User: My target is a DUF4844 domain-containing protein from Shewanella, possibly just one domain of it.

Target sequence: MHLRYLWFVVLMYLLTSCSFGEEQVLKMNDQVVTKLEVLLAEKKFIEDPVIMYPGAPDDATRISAEVIVNDLTSRILLGIVENPTKDFVLSQFKLTIGQFGSFDSEDADRALRYMERIMDILGIKSSDDLFNEWRYGFEPAENTNKSLN

Starting minibinder sequence: MSEALREILEEIEELGEEVRELYAEAEALRESGESDEEAKARIRARGHAFRDRVFALARRASSDPELRPHFIFLLSQLIEIMTLIREVGDEV

Modelled complex:
Amino acid sequence: MHLRYLWFVVLMYLLTSCSFGEEQVLKMNDQVVTKLEVLLAEKKFIEDPVIMYPGAPDDATRISAEVIVNDLTSRILLGIVENPTKDFVLSQFKLTIGQFGSFDSEDADRALRYMERIMDILGIKSSDDLFNEWRYGFEPAENTNKSLN
Amino acid sequence: MSEALREILEEIEELGEEVRELYAEAEALRESGESDEEAKARIRARGHAFRDRVFALARRASSDPELRPHFIFLLSQLIEIMTLIREVGDEV
């Protein structure tokens, strides 16, 4: 009797888990395109007192960081034509986050704020921990090994 | 008009023509009713190569100082080509 209920619960959980991976379809409209174009046109990585960002340390670094974010934004604009999904956008963020590994933490965090703005424009509510994992969780297994060993 | 702008506009026009030709091939294959998986694979591979070309042109437009003032216009042309590439994939 209890095993039959457990099988129903497991089956319902598995059905829920299968639908849990359903892709979110994004809206591509004139307002989205216009807002992304506004982002593309902005001079990036300059001082921003509202968010306490001091700007990139020199103009060469600023331009390098700006090109990375502009390339990301254009890849998203082009790619959502073919694949208008949250998973696609997050995959492009993951690639771009890696390009900021050699930058100062303030510049990398500024880049994440540009990505958050892209999420807001596209109606994406969560990065599914992508930004937190990048900031804090790059070496949790290494730390665990050091502690246990 | 700068030489860089003329060159990229010519490349975009040529790419658009090639994609329209590929679309006609995909449409003809679909209308034939043949189950030719090798032909479908060739068309898909060509579409992916055109998609890679679109991304390369967009990257050039965003990074070249002579092209950057025209980037939004150039990107709008590339979005139209990307839309047609998606339609090629839908045909096969």

Where does the binder sit?

Expert: Its helices 2 and 3 face a mostly helical site, including the target's Glu37, Leu40 and the stretch from Ser74 to Glu82. All structures and binding effects here are computed estimates, untested by experiment.

User: The binder's Arg51 (helix 2) forms a salt bridge with target Glu82, and its Leu78 (helix 3) grazes the target's own Leu78. Is the Arg51Lys+Leu78Phe mutant a stronger binder than the start?

Expert: No, it is predicted to be far weaker, with no reliable pose. Lysine's shorter reach or phenylalanine's bulk could be responsible. The start remains the current lead.

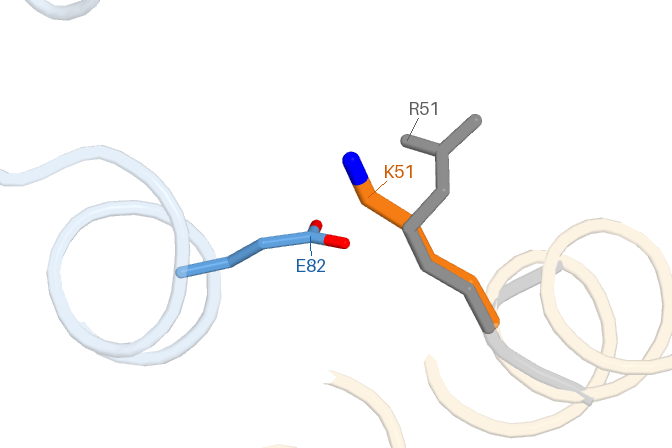
Arg51Lys near target Glu82, overlaid on the earlier pose, with the old side chain gray, the new orange and target residues blue. These views use one predicted model apiece and draw its polar contacts as dashes; the discussion ignores those that don't recur across predictions.

User: The binder's Ile79 (helix 3) only brushes target Leu78 and Val81. What does Ile79Leu do to binding?

Expert: It greatly strengthens predicted binding, and this mutant becomes the current lead. The leucine nestles against target Val33 and Leu78. Branching farther from the backbone probably helps it reach this hydrophobic patch.

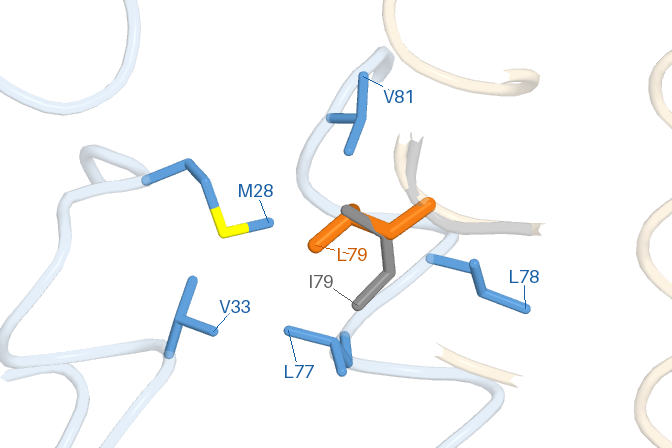
Ile79Leu in the new pose, with target Met28, Val33, Leu77, Leu78 and Val81.

User: The binder's Glu80 and Ile81 (helix 3) make no lasting target contact. Which way does Glu80Leu+Ile81Val shift affinity?

Expert: Sharply downward, by prediction. Neither new residue engages the target, so contacts don't explain it. The binder's own fold may suffer.

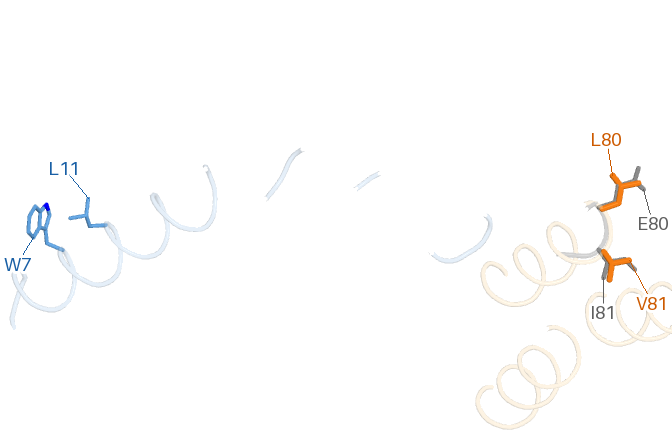
Glu80Leu+Ile81Val, with target Trp7 and Leu11.

User: The binder's Phe71 (helix 3) rests on target Leu40 and Ser74. Can I order Phe71Val without worrying about losing binding?

Expert: No, predicted binding drops steeply. The mutant finds no dependable placement. Valine may be too short here, and its branching beside the backbone suits helices poorly.

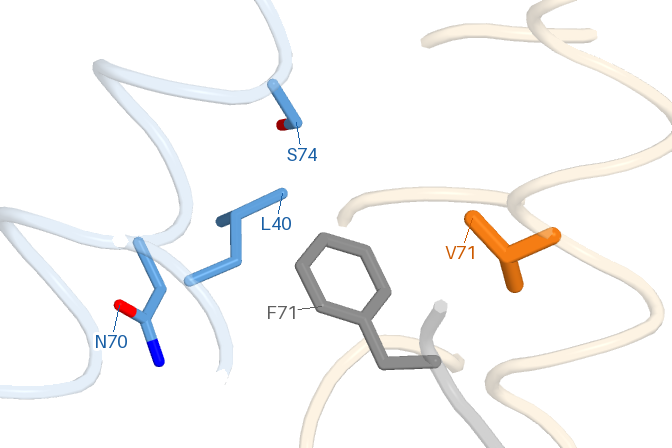
Phe71Val overlaid on the earlier pose, with target Leu40, Asn70 and Ser74.

User: The binder's Met82 (helix 3) lies against target Leu78 and Val81. Would one anticipate Met82His binding less well than the current lead?

Expert: Yes, much weaker binding is predicted, and the pose becomes uncertain. A rigid, polar ring probably fits this greasy surface worse than flexible methionine.

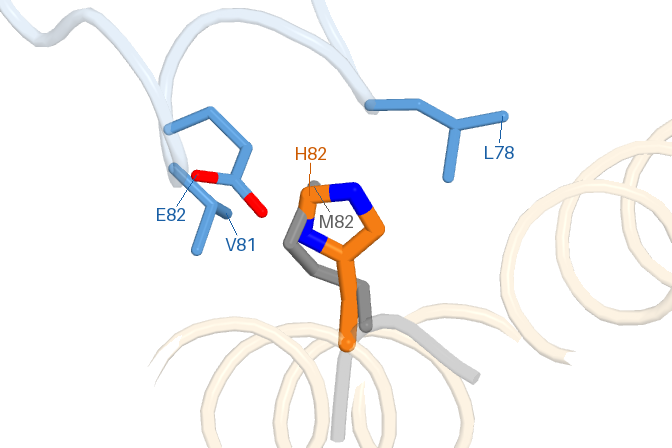
Met82His, with target Leu78, Val81 and Glu82.

User: The binder's Ser62 (helix 2) skims target Val67 and Asp71. Ser62Phe would impair recognition of the target. True?

Expert: True, predicted recognition is severely impaired. The ring meets target Val67, Asn70 and Asp71, but binder Leu79 loses target Val33, and binder Arg86 loses target Glu82. Bulk here may pry the rest of the interface loose.

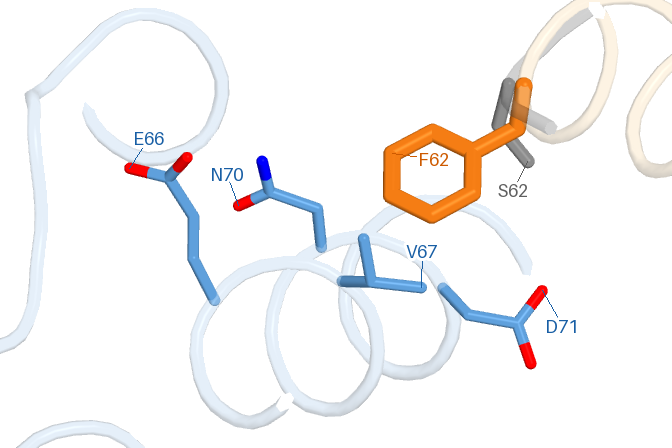
Ser62Phe in the new pose, with target Glu66, Val67, Asn70 and Asp71.

User: Binder Arg51 pairs with target Glu82, and binder Leu79 touches target Val33 and Leu78. Is Arg51Lys+Leu79Val a stronger binder than the current lead?

Expert: No, it is modelled as far weaker, without a trustworthy pose. Valine may sacrifice leucine's reach, but both lysine mutants carry a second edit, so the blame is unresolved.

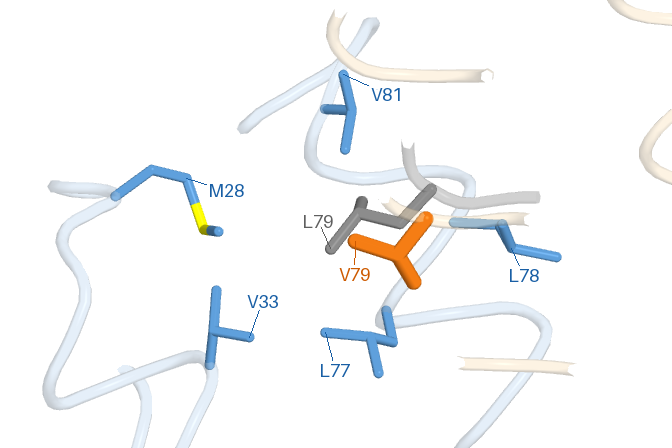
Leu79Val, with target Met28, Val33, Leu77, Leu78 and Val81.

User: On binder helix 3, Ile72 touches target Glu37, Leu40 and Ala41, while Thr83 hardly reaches target Val81. What does Ile72Val+Thr83Phe do to binding?

Expert: It strengthens predicted binding, making this mutant the current lead. Valine keeps the same partners, phenylalanine settles against target Met28 and Val81, and binder Ser62 gains a hydrogen bond to target Asp71. The added hydrophobic coverage plausibly helps, though neither edit is isolated.

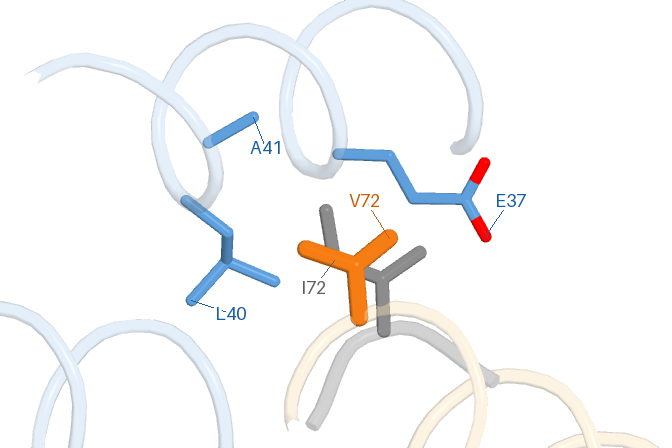
Ile72Val, with target Glu37, Leu40 and Ala41.

User: Binder Ser62 now touches and hydrogen-bonds to target Asp71. Which way does Ser62Pro shift affinity?

Expert: Downward, with a large predicted drop and no convincing pose. Proline lacks the hydroxyl and probably distorts helix 2.

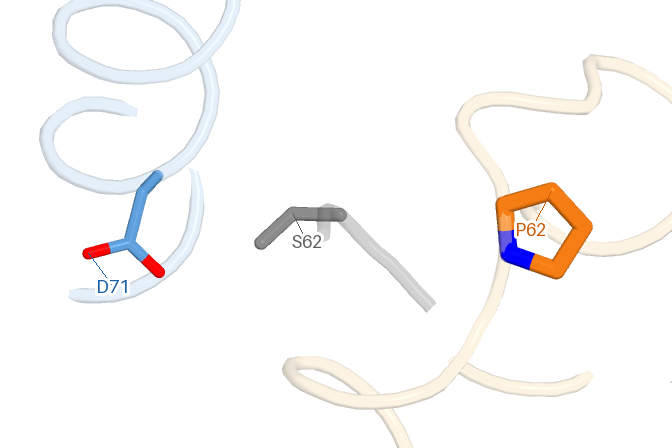
Ser62Pro overlaid on the earlier pose, with target Asp71.

User: The binder's Arg68, in a loop, leans on target Val67, and its Arg86 (helix 3) on target Val81 and Glu82. Can I safely order Arg68Phe+Arg86His?

Expert: No, binding is expected to fall heavily. The phenylalanine touches target Glu66 and Asn70 instead, and the histidine keeps only target Val81. Removing long, positive side chains near acidic residues may hurt, but either edit could dominate.

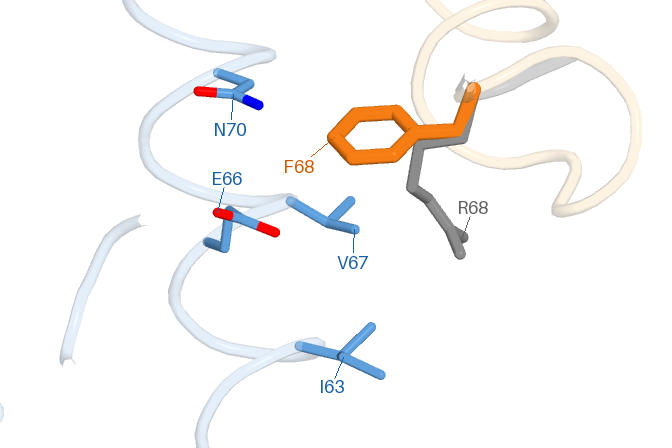
Arg68Phe, with target Ile63, Glu66, Val67 and Asn70.

User: The binder's Arg30 (helix 1) has no persistent target contact. Would one anticipate Arg30Glu binding less well?

Expert: No, comparable binding is expected, and the current lead stays. The glutamate also stays clear of the target, which probably explains the tolerance. Binder Arg59 approaches the like-charged target Arg75 and binder Ser62 loses its hydrogen bond, with no evident net cost.

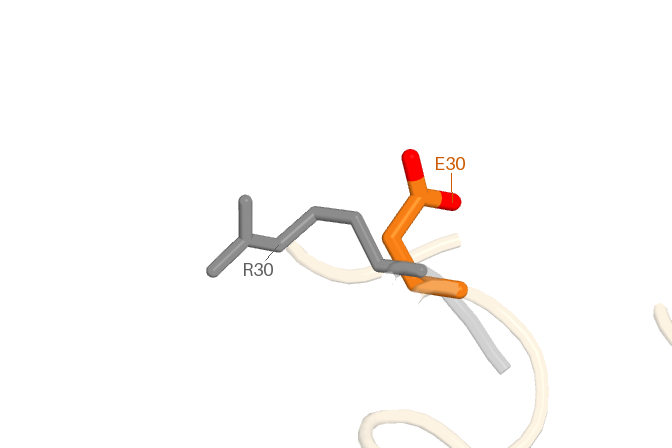
Arg30Glu, with no target residue near enough to draw.

User: The binder's Ile85 (helix 3) just grazes target Glu82. Ile85Ala would impair recognition. True?

Expert: True, the prediction is weaker recognition. Alanine makes no consistent contact, and binder Ser62 loses its bond to target Asp71. That bond also disappears with Arg30Glu, so reduced support within the binder may be the better explanation.

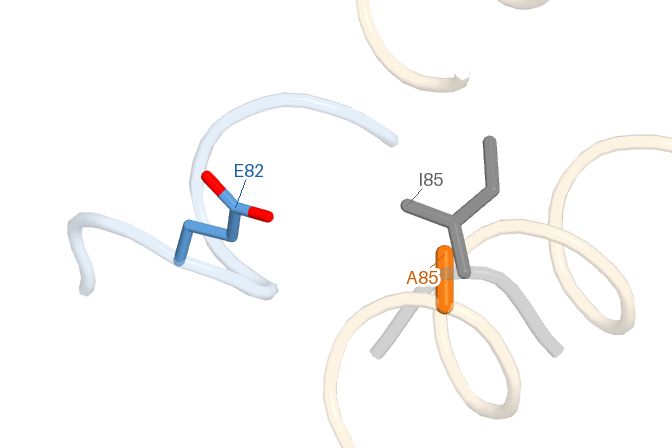
Ile85Ala, with target Glu82.

User: Binder Val72 sits against target Glu37, Leu40 and Ala41. Is Val72Ala a stronger binder than the current lead?

Expert: No, it is predicted to be weaker. Those contacts vanish, presumably because alanine cannot span the gap that valine or isoleucine fills.

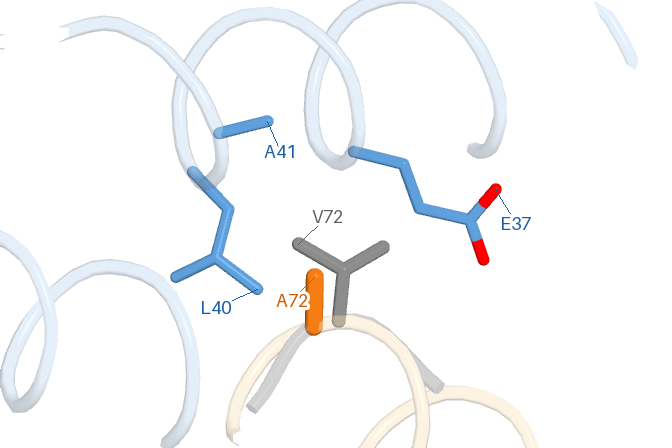
Val72Ala, with target Glu37, Leu40 and Ala41.

User: Binder Phe71 now touches target Leu40, Asn70 and Ser74. What does Phe71Leu do to binding?

Expert: It strengthens predicted binding, and this mutant becomes the current lead. Leucine retains only target Asn70, so contacts don't account for the gain. It may seat more easily than the ring while offering the length and helix preference that valine lacks.

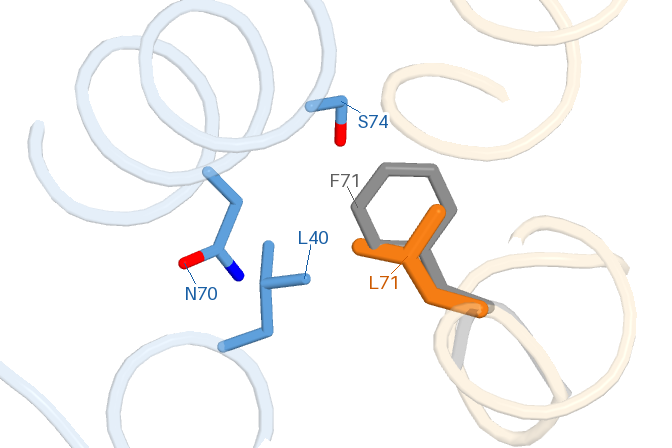
Phe71Leu, with target Leu40, Asn70 and Ser74.

User: Binder Arg51 bridges to target Glu82, and binder Phe83 covers target Met28 and Val81. Which way does Arg51Tyr+Phe83Tyr shift affinity?

Expert: Steeply downward in the prediction. Binder Tyr51 lands on target Leu40 and Ser74, and binder Tyr83 hydrogen-bonds to target Glu66. Binder Val54 and Leu75 lose target Leu78, and binder Phe55 loses target Arg75. The binder appears to dock differently, perhaps because the salt bridge is gone or the new hydroxyl at 83 disfavors its hydrophobic patch.

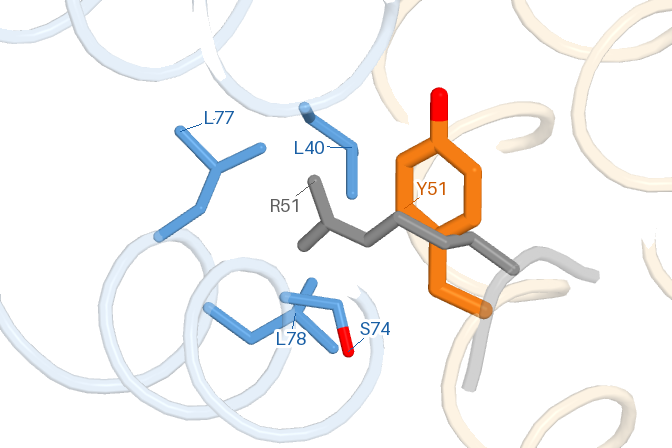
Arg51Tyr in the new pose, with target Leu40, Ser74, Leu77 and Leu78.

User: Which design is best overall?

Expert: The one carrying Phe71Leu+Ile72Val+Ile79Leu+Thr83Phe, predicted to bind far better than the start, with a confidently modelled interface.

Final sequence: MSEALREILEEIEELGEEVRELYAEAEALRESGESDEEAKARIRARGHAFRDRVFALARRASSDPELRPHLVFLLSQLLEIMFLIREVGDEV

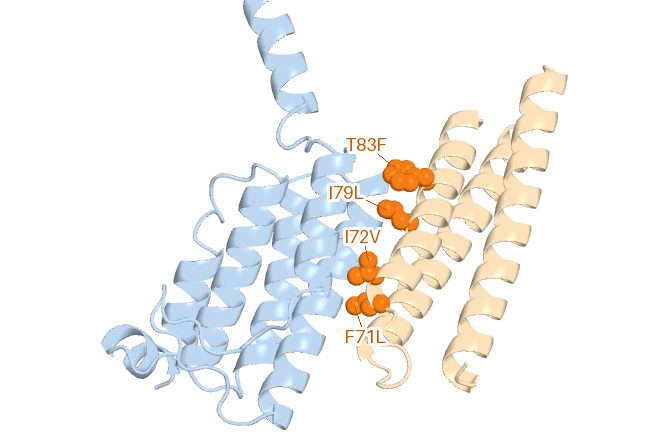
The final complex, with the target pale blue, the binder pale orange and side chains that differ from the start as orange spheres.

User: What does this target want from a binder?

Expert: The predictions favor hydrophobic coverage around target Leu78, supplied by binder Val54, Phe55, Leu75, Leu79 and Met82, with binder Phe83 extending it over target Met28 and Val81. Shape matters: they prefer leucine at binder positions 71 and 79, and at least valine's size at 72.

They also favor keeping binder Arg51 paired with target Glu82, Arg68 and Arg86 at the binder's contact edges, and its Glu80 and Ile81, although all of these change only in combinations. On the binder, they disfavor valine at 71, histidine at 82, alanine at 72 or 85, and phenylalanine or proline in place of the small Ser62.